The target is human ephrin type-A receptor 2 (EphA2), a receptor tyrosine kinase. The sequence used here covers only a small helical part of the protein, the SAM domain.

Target sequence: GSSGSSGEGVPFRTVSEWLESIKMQQYTEHFMAAGYTAIEKVVQMTNDDVKRIGVRLPGHQKRIAYSLLGLKDQVNTVGIPISGPSSG

The site is a compact patch, mostly helical with short loop segments. Much of it is positively charged: Lys23, Lys62 and Arg63 all lie here, with His60 close by in sequence. Tyr66 offers an aromatic ring and a hydroxyl group. Ile22, Leu57, Pro58 and Leu69 add greasy surface, Gly59 and Gly70 have no side chains, and Asp73 is acidic.

The binder is a minibinder of 94 residues. Its N-terminal loop and first two helices face the target.

Starting design: NPPWWEEDEEAAAILNKLLDDVIAILDKNLPNIQIRVAIFVEIVDAVEKYGKNADAILAAAEKKVRELAKDPEAVMAELREKILEYVEKIRALP

Predicted structure:
């Protein structure tokens, strides 16, 4: 059996999908209004950025922050194909 | 609007302590961040849903931990301690 991360998981394609997976979809508008409209932008967020867009409740901040670690790891592990090394 | 207990500073502090402890337990016992996040979200959801019902929170946590963790008994022993401590403190609030 497999003992690591599965290669069959589907990466989140939208910020809304990601927030829904952690039950924080109420914040989708906050992310969009601040310009965090794509997963590649969201993975660059810091804890301060989360607070700035209006996530004020500590429990919500922790859920989002911890989930960002998973999202960053997903991007790193899958190695999203942006053109590979063929660009020279 | 905030969840039912987050407007109370004492309740919020007790909850934050639980969440920090849960993260520490998950980080210590589980190397895969995807698994840690999945379990964490389930526990937070259970705490919000079940409030002071420790048995219900523990049952939800155990179901997810057994589904995803290689050594669920070690993880659950630590989680049980912290969840019970949390519920005791929440019930003690005036």
């Amino acid at each position: 059996g497999s003992s690591g991360s599965s290669g069959e998981g589907v990466p989140f394609r939208t910020v809304s999908e990601w927030l829904e997976s952690i039950k924080m979809q109420q914040y989708t508008e906050h992310f969009m209004a601040a310009g965090y409209t794509a997963i590649e932008k969201v993975v660059q967020m810091t804890n301060d950025d989360v607070k700035r867009i209006g996530v004020r409740l500590p429990g919500h901040q922790k859920r989002i922050a911890y989930s960002l670690l998973g999202l960053k790891d997903q991007v790193n592990t899958v190695g999203i194909p942006i053109s590979g090394p063929s660009s020279g | 609007n905030p969840p039912w207990w987050e407007e109370d500073e004492e309740a919020a502090a007790i909850l934050n302590k639980l969440l920090d402890d849960v993260i520490a337990i998950l980080d210590k016992n589980l190397p895969n961040i995807q698994i840690r996040v999945a379990i964490f979200v389930e526990i937070v959801d259970a705490v919000e849903k079940y409030g002071k019902n420790a048995d219900a929170i523990l049952a939800a946590a155990e179901k997810k931990v057994r589904e995803l963790a290689k050594d669920p008994e070690a993880v659950m022993a630590e989680l049980r301690e912290k969840i019970l401590e949390y519920v005791e403190k929440i019930r003690a609030l005036p």

In the starting model, the binder's Asp20 on helix 1 and Glu48 on helix 2 formed salt bridges with the target's Lys62 and Arg63. The binder's Asp27 and Arg36 both hydrogen-bonded to the target's Tyr66, and Ile23, Ile33, Val37 and Phe40 lay against that same tyrosine. The binder's Gln34 hydrogen-bonded to the backbone of the target's Gly70.

Every binding effect described here is a computational prediction, and the structures are computed models too; nothing was measured in the laboratory. Each mutant below carried two swaps and was compared with the parent, meaning the best design up to that point.

## Mutant 1: positions 19 and 36

This mutant had phenylalanine in place of Leu19, on helix 1, and tyrosine in place of Arg36, on helix 2. It was expected to be a much weaker binder, so the parent stayed as it was. The binder's Leu19 had rested on the target's Lys62, and Phe19 kept that contact and added Gly59. Arg36 had hydrogen-bonded to the target's Tyr66 and lain against it, while Tyr36 made only slight contact. Hydrogen bonds from the binder's Asp27 to Tyr66 and from Gln34 to the Gly70 backbone also vanished. The lost polar contacts probably outweighed the gain at 19, though the swaps were not tested apart.

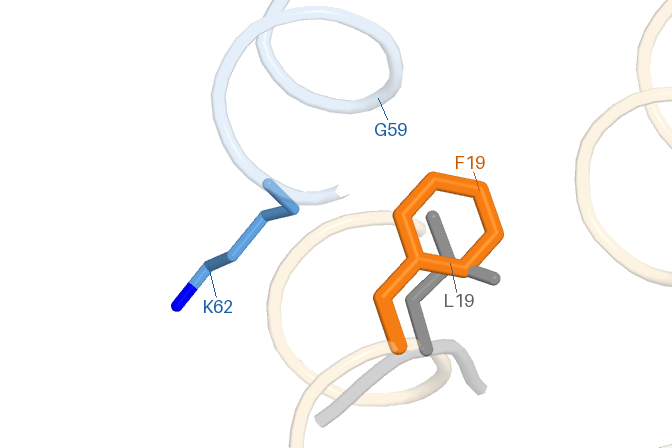
Phenylalanine in place of Leu19 near the target's Gly59 and Lys62, with the old side chain gray, the new one orange and the target's residues blue. These views use one predicted model apiece and draw its polar contacts as dashes; the discussion ignores those that don't recur across predictions.

## Mutant 2: positions 6 and 37

Here glutamine stood in place of Glu6, in the N-terminal loop, and alanine in place of Val37, on helix 2. Predicted affinity decreased sharply, and neither swap was kept. The binder's Gln6 still touched the target's Leu57, as Glu6 had, and the neighboring Trp5 now reached Leu57 too. Val37 had covered the target's Tyr66 and Ser67, whereas Ala37 only grazed Tyr66. Alanine is smaller than valine, so a thinner nonpolar contact at the tyrosine is a plausible cause.

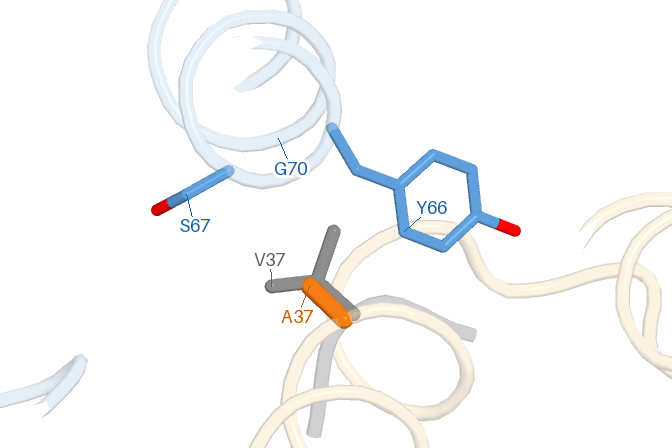
Alanine in place of Val37, with the target's Tyr66, Ser67 and Gly70.

## Mutant 3: positions 16 and 48

The swaps were methionine in place of Asn16, on helix 1, and lysine in place of Glu48, on helix 2. This mutant ranked worse than the parent, which remained in place. The binder's Asn16 had touched the target's Lys62, and Met16 touched both Pro58 and Lys62. At 48, the salt bridge to the target's Arg63 disappeared, leaving Lys48 with a faint contact to His60. The binder's Asp45 also lost its contact with the target's Lys23. Setting a positive side chain near a positive arginine likely hurt more than the extra contact at 16 helped.

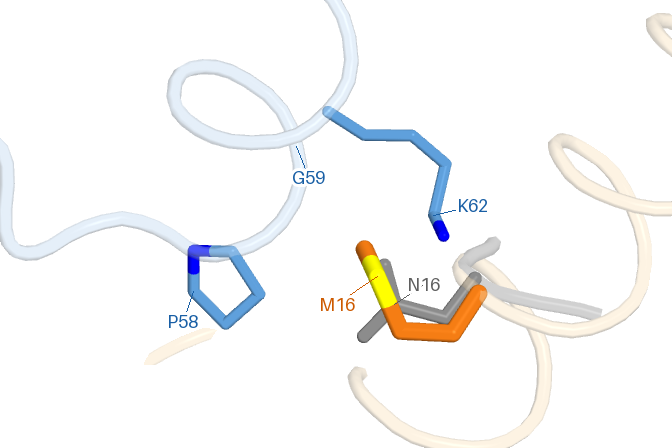
Methionine in place of Asn16, with the target's Pro58, Gly59 and Lys62.

## Mutant 4: positions 5 and 43

This mutant carried isoleucine in place of Trp5, in the N-terminal loop, and threonine in place of Ile43, on helix 2. Predicted binding was stronger, and both swaps were carried forward into a new parent. Neither position held a lasting contact with the target before or after. What changed lay elsewhere: the binder's Asn16 gained a hydrogen bond to the target's Lys62, and Leu19 now also touched Gly59. Those gains fit the result, but the contacts do not show how swaps at 5 and 43 produced them.

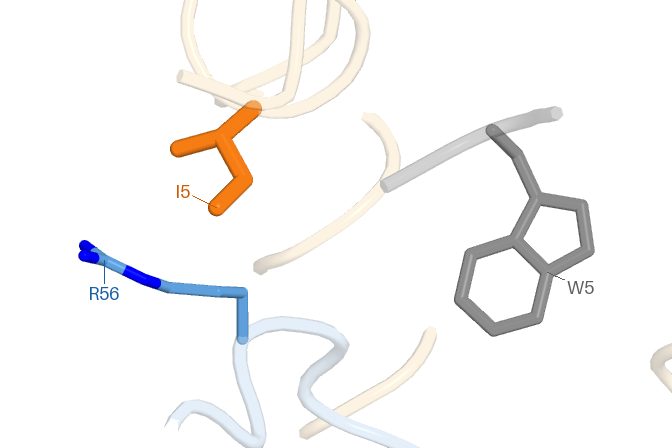
Isoleucine in place of Trp5, with the target's Arg56 and the old binder laid onto the new pose.

## Mutant 5: positions 20 and 36

Proline took the place of Asp20, on helix 1, and lysine the place of Arg36, on helix 2. The mutant was expected to be a weaker binder, and the parent was left unchanged. The binder's Asp20 had formed a salt bridge with the target's Lys62, but Pro20 made no lasting contact at all. Lys36 still lay against the target's Tyr66, without the hydrogen bond that Arg36 had made. The binder's Asn16 lost its hydrogen bond to Lys62 as well. Proline has no charge to offer a lysine, which may explain part of the drop; how much came from position 36 is unknown.

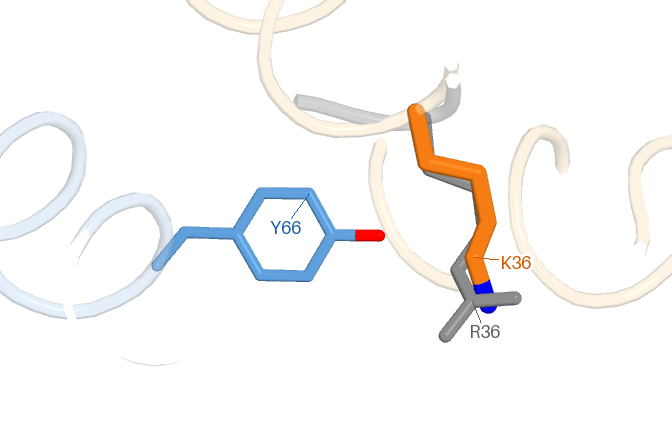
Lysine in place of Arg36, with the target's Tyr66.

## Mutant 6: positions 2 and 26

The pair was tryptophan in place of Pro2, in the N-terminal loop, and arginine in place of Leu26, on helix 1. It ranked far worse, so neither swap went forward. The binder's Pro2 had made no steady contact, and Trp2 settled against the target's Arg63. Leu26 had only brushed the target's Tyr66, and Arg26 lost even that. The whole pose moved, and the hydrogen bonds from the binder's Asp27 and Arg36 to Tyr66 were gone. One new aromatic contact probably could not make up for losing both, but the shift cannot be pinned on either swap.

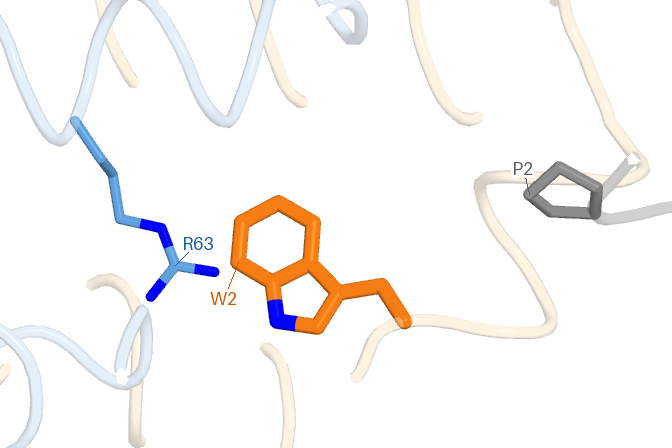
Tryptophan in place of Pro2, with the target's Arg63 and the old binder laid onto the new pose.

## Mutant 7: positions 20 and 26

Both swaps were on helix 1: lysine in place of Asp20 and aspartate in place of Leu26. Predicted affinity fell by a large margin, and the parent stood. In the parent, Asp20 paired with the target's Lys62, and Leu26 lightly touched Tyr66. The model of the mutant was too uncertain for its new contacts to be read. Charge offers a likely reason at position 20, since a lysine there would repel the target's lysine instead of attracting it. The part played by Asp26 remains open.

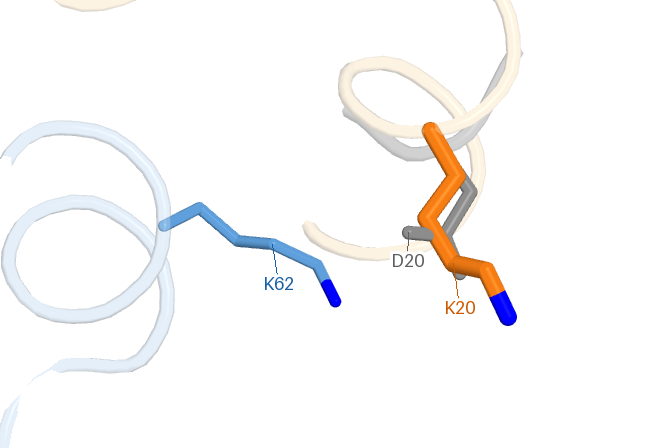
Lysine in place of Asp20, with the target's Lys62 and the mutant laid onto the parent's pose.

## Mutant 8: positions 4 and 45

Glycine stood in place of Trp4, in the N-terminal loop, and tyrosine in place of Asp45, on helix 2. Predicted binding was weaker, and the parent kept its place. The binder's Trp4 had lain against the target's Arg56, a contact that Gly4 did not make. Asp45 had both touched the target's Lys23 and formed a salt bridge with it; Tyr45, which carries no negative charge, kept only the touch. The mutant thus gave up an aromatic contact and a charge pair together, and the model does not say which mattered more.

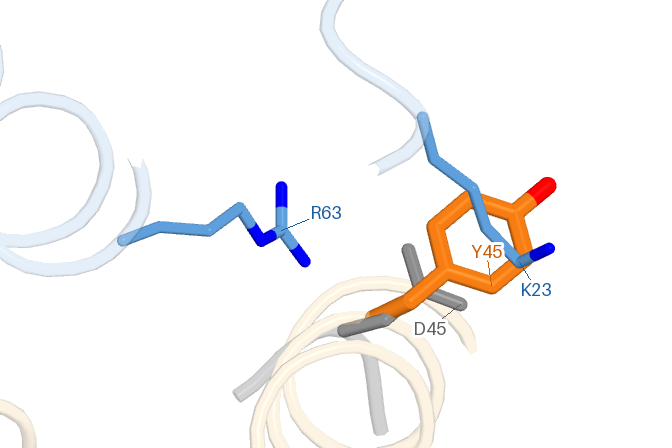
Tyrosine in place of Asp45, with the target's Lys23 and Arg63.

## Mutant 9: positions 5 and 40

Aspartate came in place of Ile5, in the N-terminal loop, and leucine in place of Phe40, on helix 2. The mutant ranked below the parent, and both swaps were dropped. Position 5 had no steady contact with the target in either design. Position 40 did change: the binder's Phe40 had spanned the target's Arg63 and Tyr66, while Leu40 reached only Tyr66. Losing the aromatic ring and its contact with Arg63 is a reasonable explanation, although an effect of Asp5 cannot be excluded.

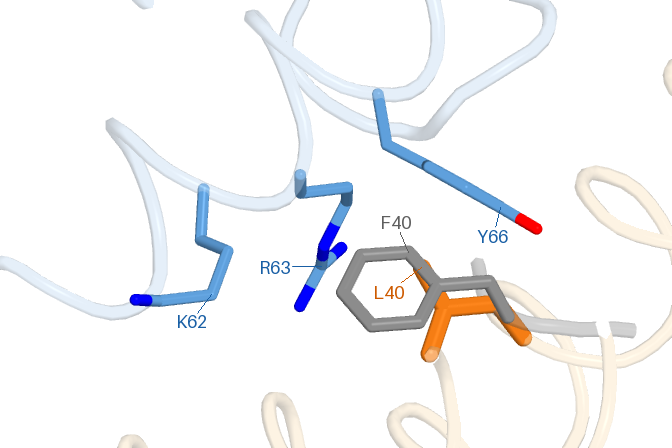
Leucine in place of Phe40, with the target's Lys62, Arg63 and Tyr66.

## Mutant 10: positions 23 and 37

This time methionine stood in place of Ile23, on helix 1, and lysine in place of Val37, on helix 2. The mutant was expected to bind much more weakly, and the parent did not change. The binder's Met23 still lay against the target's Tyr66, as Ile23 had. Val37 had touched Tyr66 and Ser67; Lys37 touched Ile22 and Ser67 instead, leaving the tyrosine. The binder's Ile33 also lost its contacts with the target's Tyr66 and Asp73. Putting a charged side chain where a nonpolar one had met the tyrosine was probably unfavorable.

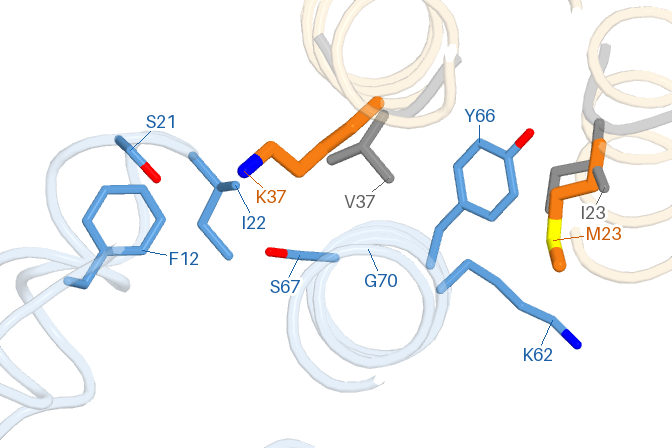
Lysine in place of Val37 and methionine in place of Ile23, with the target's Phe12, Ser21, Ile22, Lys62, Tyr66, Ser67 and Gly70.

## Mutant 11: positions 23 and 40

Tyrosine was put in place of Ile23, on helix 1, and aspartate in place of Phe40, on helix 2. Predicted affinity decreased greatly, so the parent was retained. Before the swaps, the binder's Ile23 lay on the target's Tyr66, and Phe40 covered both Arg63 and Tyr66. No reliable pose came out for the mutant, so its contacts cannot be described. Aspartate is small and charged, and probably could not replace the broad nonpolar face of phenylalanine, even with an arginine nearby.

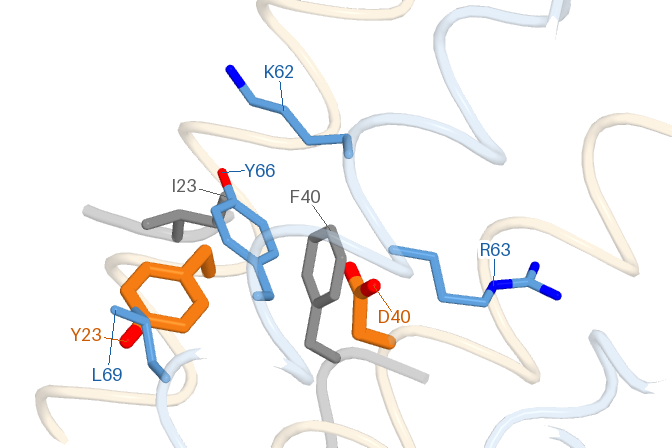
Aspartate in place of Phe40 and tyrosine in place of Ile23, with the target's Lys62, Arg63, Tyr66 and Leu69.

## Mutant 12: positions 23 and 37

Asparagine went in place of Ile23, on helix 1, and leucine in place of Val37, on helix 2. This pair ranked far worse than the parent and was not kept. On direct contacts alone, little seemed to change: the binder's Asn23 still met the target's Tyr66, and Leu37 still met Tyr66 and Ser67. However, two hydrogen bonds disappeared, from the binder's Asn16 to the target's Lys62 and from Asp27 to Tyr66. Asparagine is polar where isoleucine was greasy, which may have weakened the contact with the tyrosine ring. The size of the fall is not fully explained.

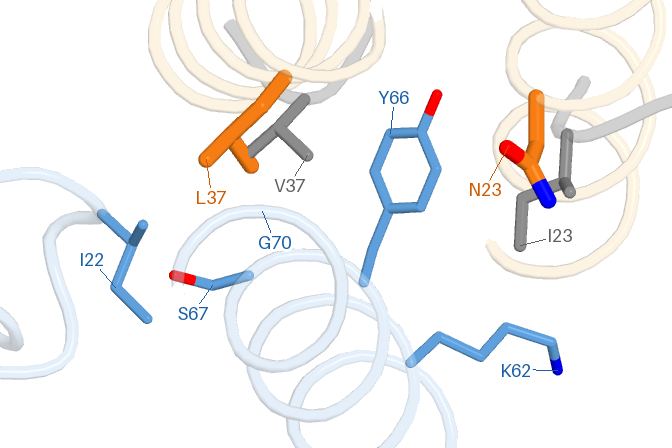
Leucine in place of Val37 and asparagine in place of Ile23, with the target's Ile22, Lys62, Tyr66, Ser67 and Gly70.

## Mutant 13: positions 6 and 16

The swaps were glutamine in place of Glu6, in the N-terminal loop, and threonine in place of Asn16, on helix 1. The mutant ranked better, and both swaps joined the parent. In the previous parent, Glu6 had no steady contact; the binder's Gln6 now touched the target's Leu57 and hydrogen-bonded to the backbone of Gly59. Thr16 gave up the hydrogen bond that Asn16 had made to the target's Lys62, keeping only light contact with Pro58 and Lys62. Leu19 and Ile33 also lost their contacts with Gly59 and Gly70. The new contacts of Gln6 probably made up for these losses, but the pair was only tested together.

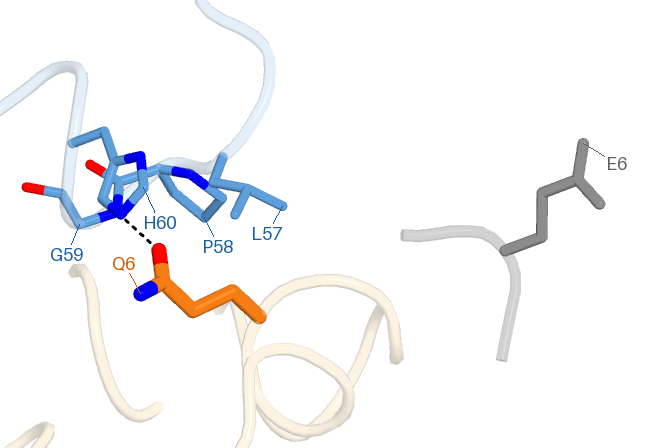
Glutamine in place of Glu6, with the target's Leu57, Pro58, Gly59 and His60 and the old binder laid onto the new pose.

## Mutant 14: positions 36 and 40

Two helix 2 residues changed: isoleucine in place of Arg36 and leucine in place of Phe40. Predicted binding was much weaker, and the parent held. The binder's Ile36 still lay on the target's Tyr66 but lost the hydrogen bond of Arg36, as a hydrocarbon side chain must. Leu40 met only Tyr66, where Phe40 had also covered Lys62 and Arg63. Hydrogen bonds from the binder's Gln6 to the Gly59 backbone and from Asp27 to Tyr66 were lost too, along with Asp45's salt bridge to Arg63. New contacts from Ile33 to Gly70 and from Val44 to Arg63 did not compensate.

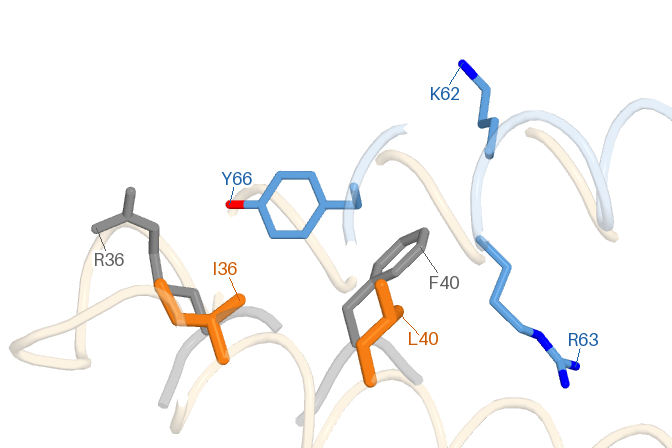
Leucine in place of Phe40 and isoleucine in place of Arg36, with the target's Lys62, Arg63 and Tyr66.

## Mutant 15: positions 26 and 48

Lysine stood in place of Leu26, on helix 1, and arginine in place of Glu48, on helix 2. The mutant was expected to be a far weaker binder, and neither swap was adopted. The parent's Leu26 barely met the target's Tyr66, while its Glu48 formed a salt bridge with Arg63. The mutant's pose was not dependable enough to show what replaced them. Arginine at 48 would set like charge against the target's arginine, a likely source of trouble, though Lys26 may have contributed.

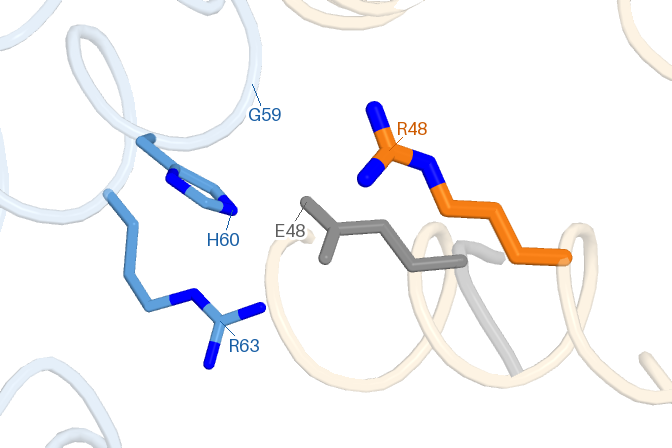
Arginine in place of Glu48, with the target's Gly59, His60 and Arg63 and the mutant laid onto the parent's pose.

## Mutant 16: positions 23 and 44

Valine was put in place of Ile23, on helix 1, and alanine in place of Val44, on helix 2. Predicted affinity increased, and the parent took on both swaps. The binder's Val23 lay against the target's Tyr66 just as Ile23 had, and position 44 made only marginal contact with Arg63 in both designs. The visible gains came from other residues: Leu19 touched the target's Gly59 again, and Glu48 now touched His60. The contacts do not show how the two smaller side chains brought this about.

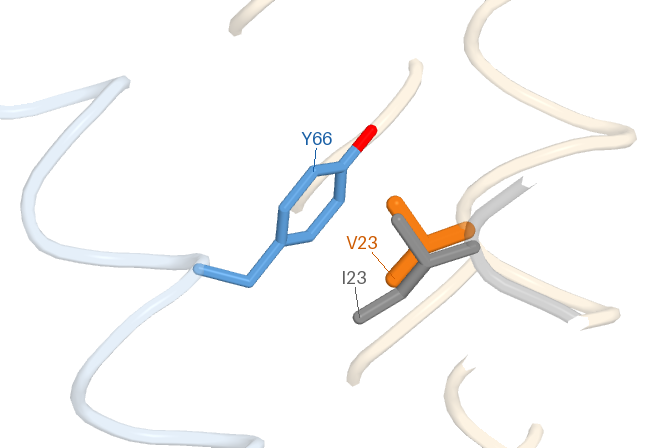
Valine in place of Ile23, with the target's Tyr66.

## Mutant 17: positions 32 and 40

The mutant had methionine in place of Asn32, in the loop between helices 1 and 2, and threonine in place of Phe40, on helix 2. It ranked far worse, leaving the parent untouched. Position 32 had no steady contact with the target in either design. The binder's Thr40 kept only Tyr66 of the three target residues that Phe40 had covered, losing Lys62 and Arg63. Hydrogen bonds from the binder's Asp27 and Arg36 to Tyr66 went as well, as did Leu19's contact with Gly59, while Ala12 gained one with Pro58. Threonine is much smaller than phenylalanine, so lost coverage is a likely reason.

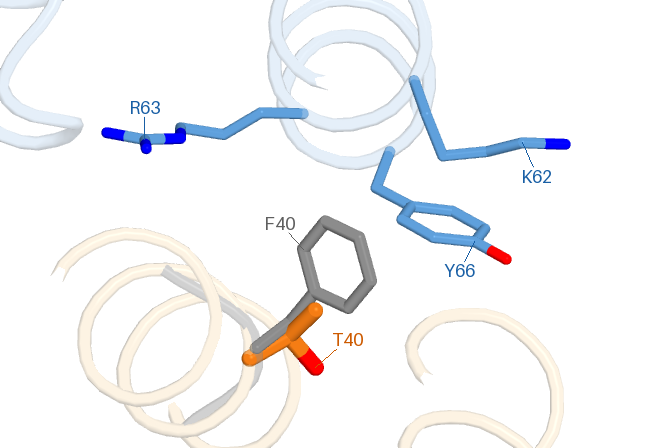
Threonine in place of Phe40, with the target's Lys62, Arg63 and Tyr66.

## Mutant 18: positions 19 and 48

Phenylalanine again came in place of Leu19, on helix 1, this time with aspartate in place of Glu48, on helix 2. Predicted binding was weaker, and the swaps were set aside. The binder's Phe19 touched the target's Gly59 but no longer Lys62. Asp48 kept the salt bridge to Arg63, yet lost the contact and hydrogen bond that Glu48 had made with His60. The binder's Asn1 gained several contacts, touching Leu57, hydrogen-bonding to the backbone of Gly59, and using its own backbone to hydrogen-bond to His60. Aspartate has the same charge as glutamate but is shorter, which may be why His60 was lost.

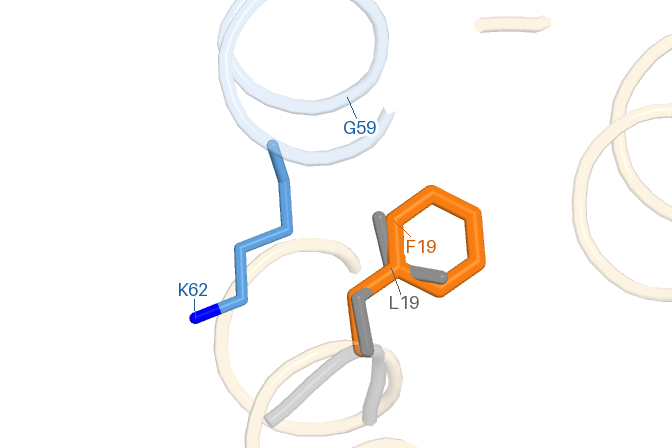
Phenylalanine in place of Leu19, with the target's Gly59 and Lys62.

## Mutant 19: positions 35 and 69

Phenylalanine stood in place of Ile35, on helix 2, and leucine in place of Ala69, in a loop. The mutant ranked level with the parent, so the parent was kept. Neither position had a steady contact with the target before or after. The only contact change was that the binder's Leu19 lost its touch on Gly59. With both swaps away from the interface, a flat result is unsurprising.

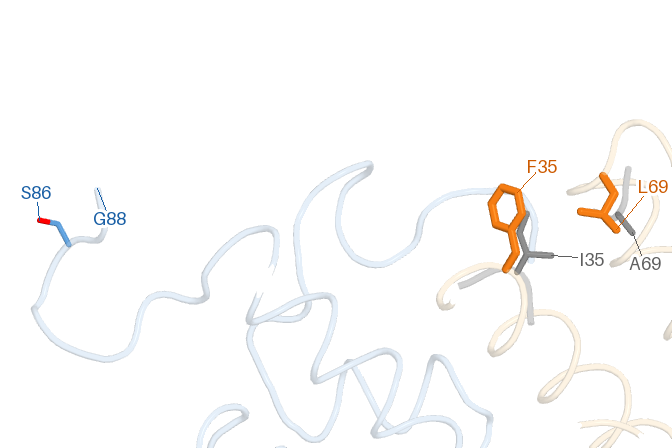
Phenylalanine in place of Ile35 and leucine in place of Ala69, with the target's Ser86 and Gly88.

## The final design

The best design overall was the parent left after mutant 16. It carried isoleucine in place of Trp5, glutamine in place of Glu6, threonine in place of Asn16, valine in place of Ile23, threonine in place of Ile43 and alanine in place of Val44. It was predicted to bind far more strongly than the starting design, and its modelled interface was confident.

Final design: NPPWIQEDEEAAAILTKLLDDVVAILDKNLPNIQIRVAIFVETADAVEKYGKNADAILAAAEKKVRELAKDPEAVMAELREKILEYVEKIRALP

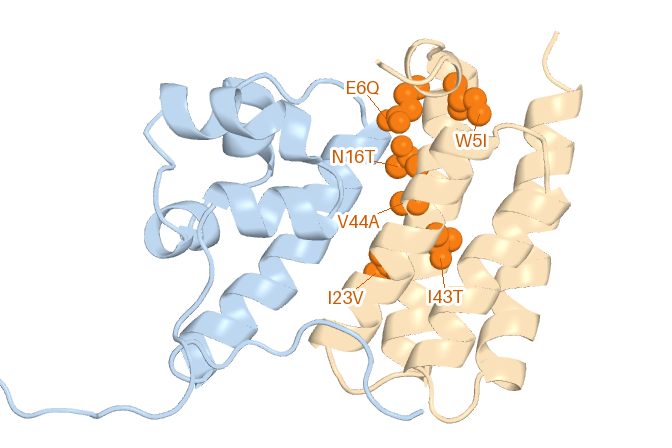
The whole final complex, with the target in pale blue, the binder in pale orange, and the side chains that differ from the start as orange spheres.

## What this target wants from a binder

The predictions favor acidic side chains facing the target's basic patch. In the final model, the binder's Asp20 paired with Lys62, Glu42 with Lys23, Asp45 with Lys23 and Arg63, and Glu48 with Arg63. Every mutant that removed or reversed the charge at 20, 45 or 48 ranked worse. At 48, glutamate looks preferable to aspartate because it also reached His60, although that comparison came with a second swap.

They also favor surrounding the target's Tyr66 with both greasy and hydrogen-bonding side chains. Position 40 appears to want phenylalanine: leucine, threonine and aspartate all came out worse, each alongside another swap. Position 37 seems to want valine, since alanine, lysine and leucine each appeared in much weaker mutants. Position 23 accepted valine in a mutant that ranked better, while methionine, tyrosine and asparagine came only in mutants that fell far behind. Arginine at 36 could both touch Tyr66 and hydrogen-bond to it, and tyrosine, lysine and isoleucine did not keep that bond. Asp27 was never swapped, but its hydrogen bond to Tyr66 was missing from several of the weaker mutants.

At the edge of the site, glutamine at 6 is favored for reaching Leu57 and the backbone of Gly59. It also appeared in a much weaker mutant beside alanine at 37, so its benefit may depend on the rest of the design. Leucine at 19 looks safer than phenylalanine, which was in two weaker mutants. Ile33 and Gln34, never swapped, held the Gly70 and Asp73 end of the site in the final model and seem worth keeping.

The things to avoid are positive charge at 20 or 48, small or charged residues at 40, and charged residues at 26, where arginine, aspartate and lysine all accompanied large predicted losses. Positions away from the target still deserve attention: swaps at 5 and 43 together improved the prediction without touching the target, while those at 35 and 69 made little difference. Because every mutant changed two residues at once, these preferences are best treated as starting points for single-swap tests.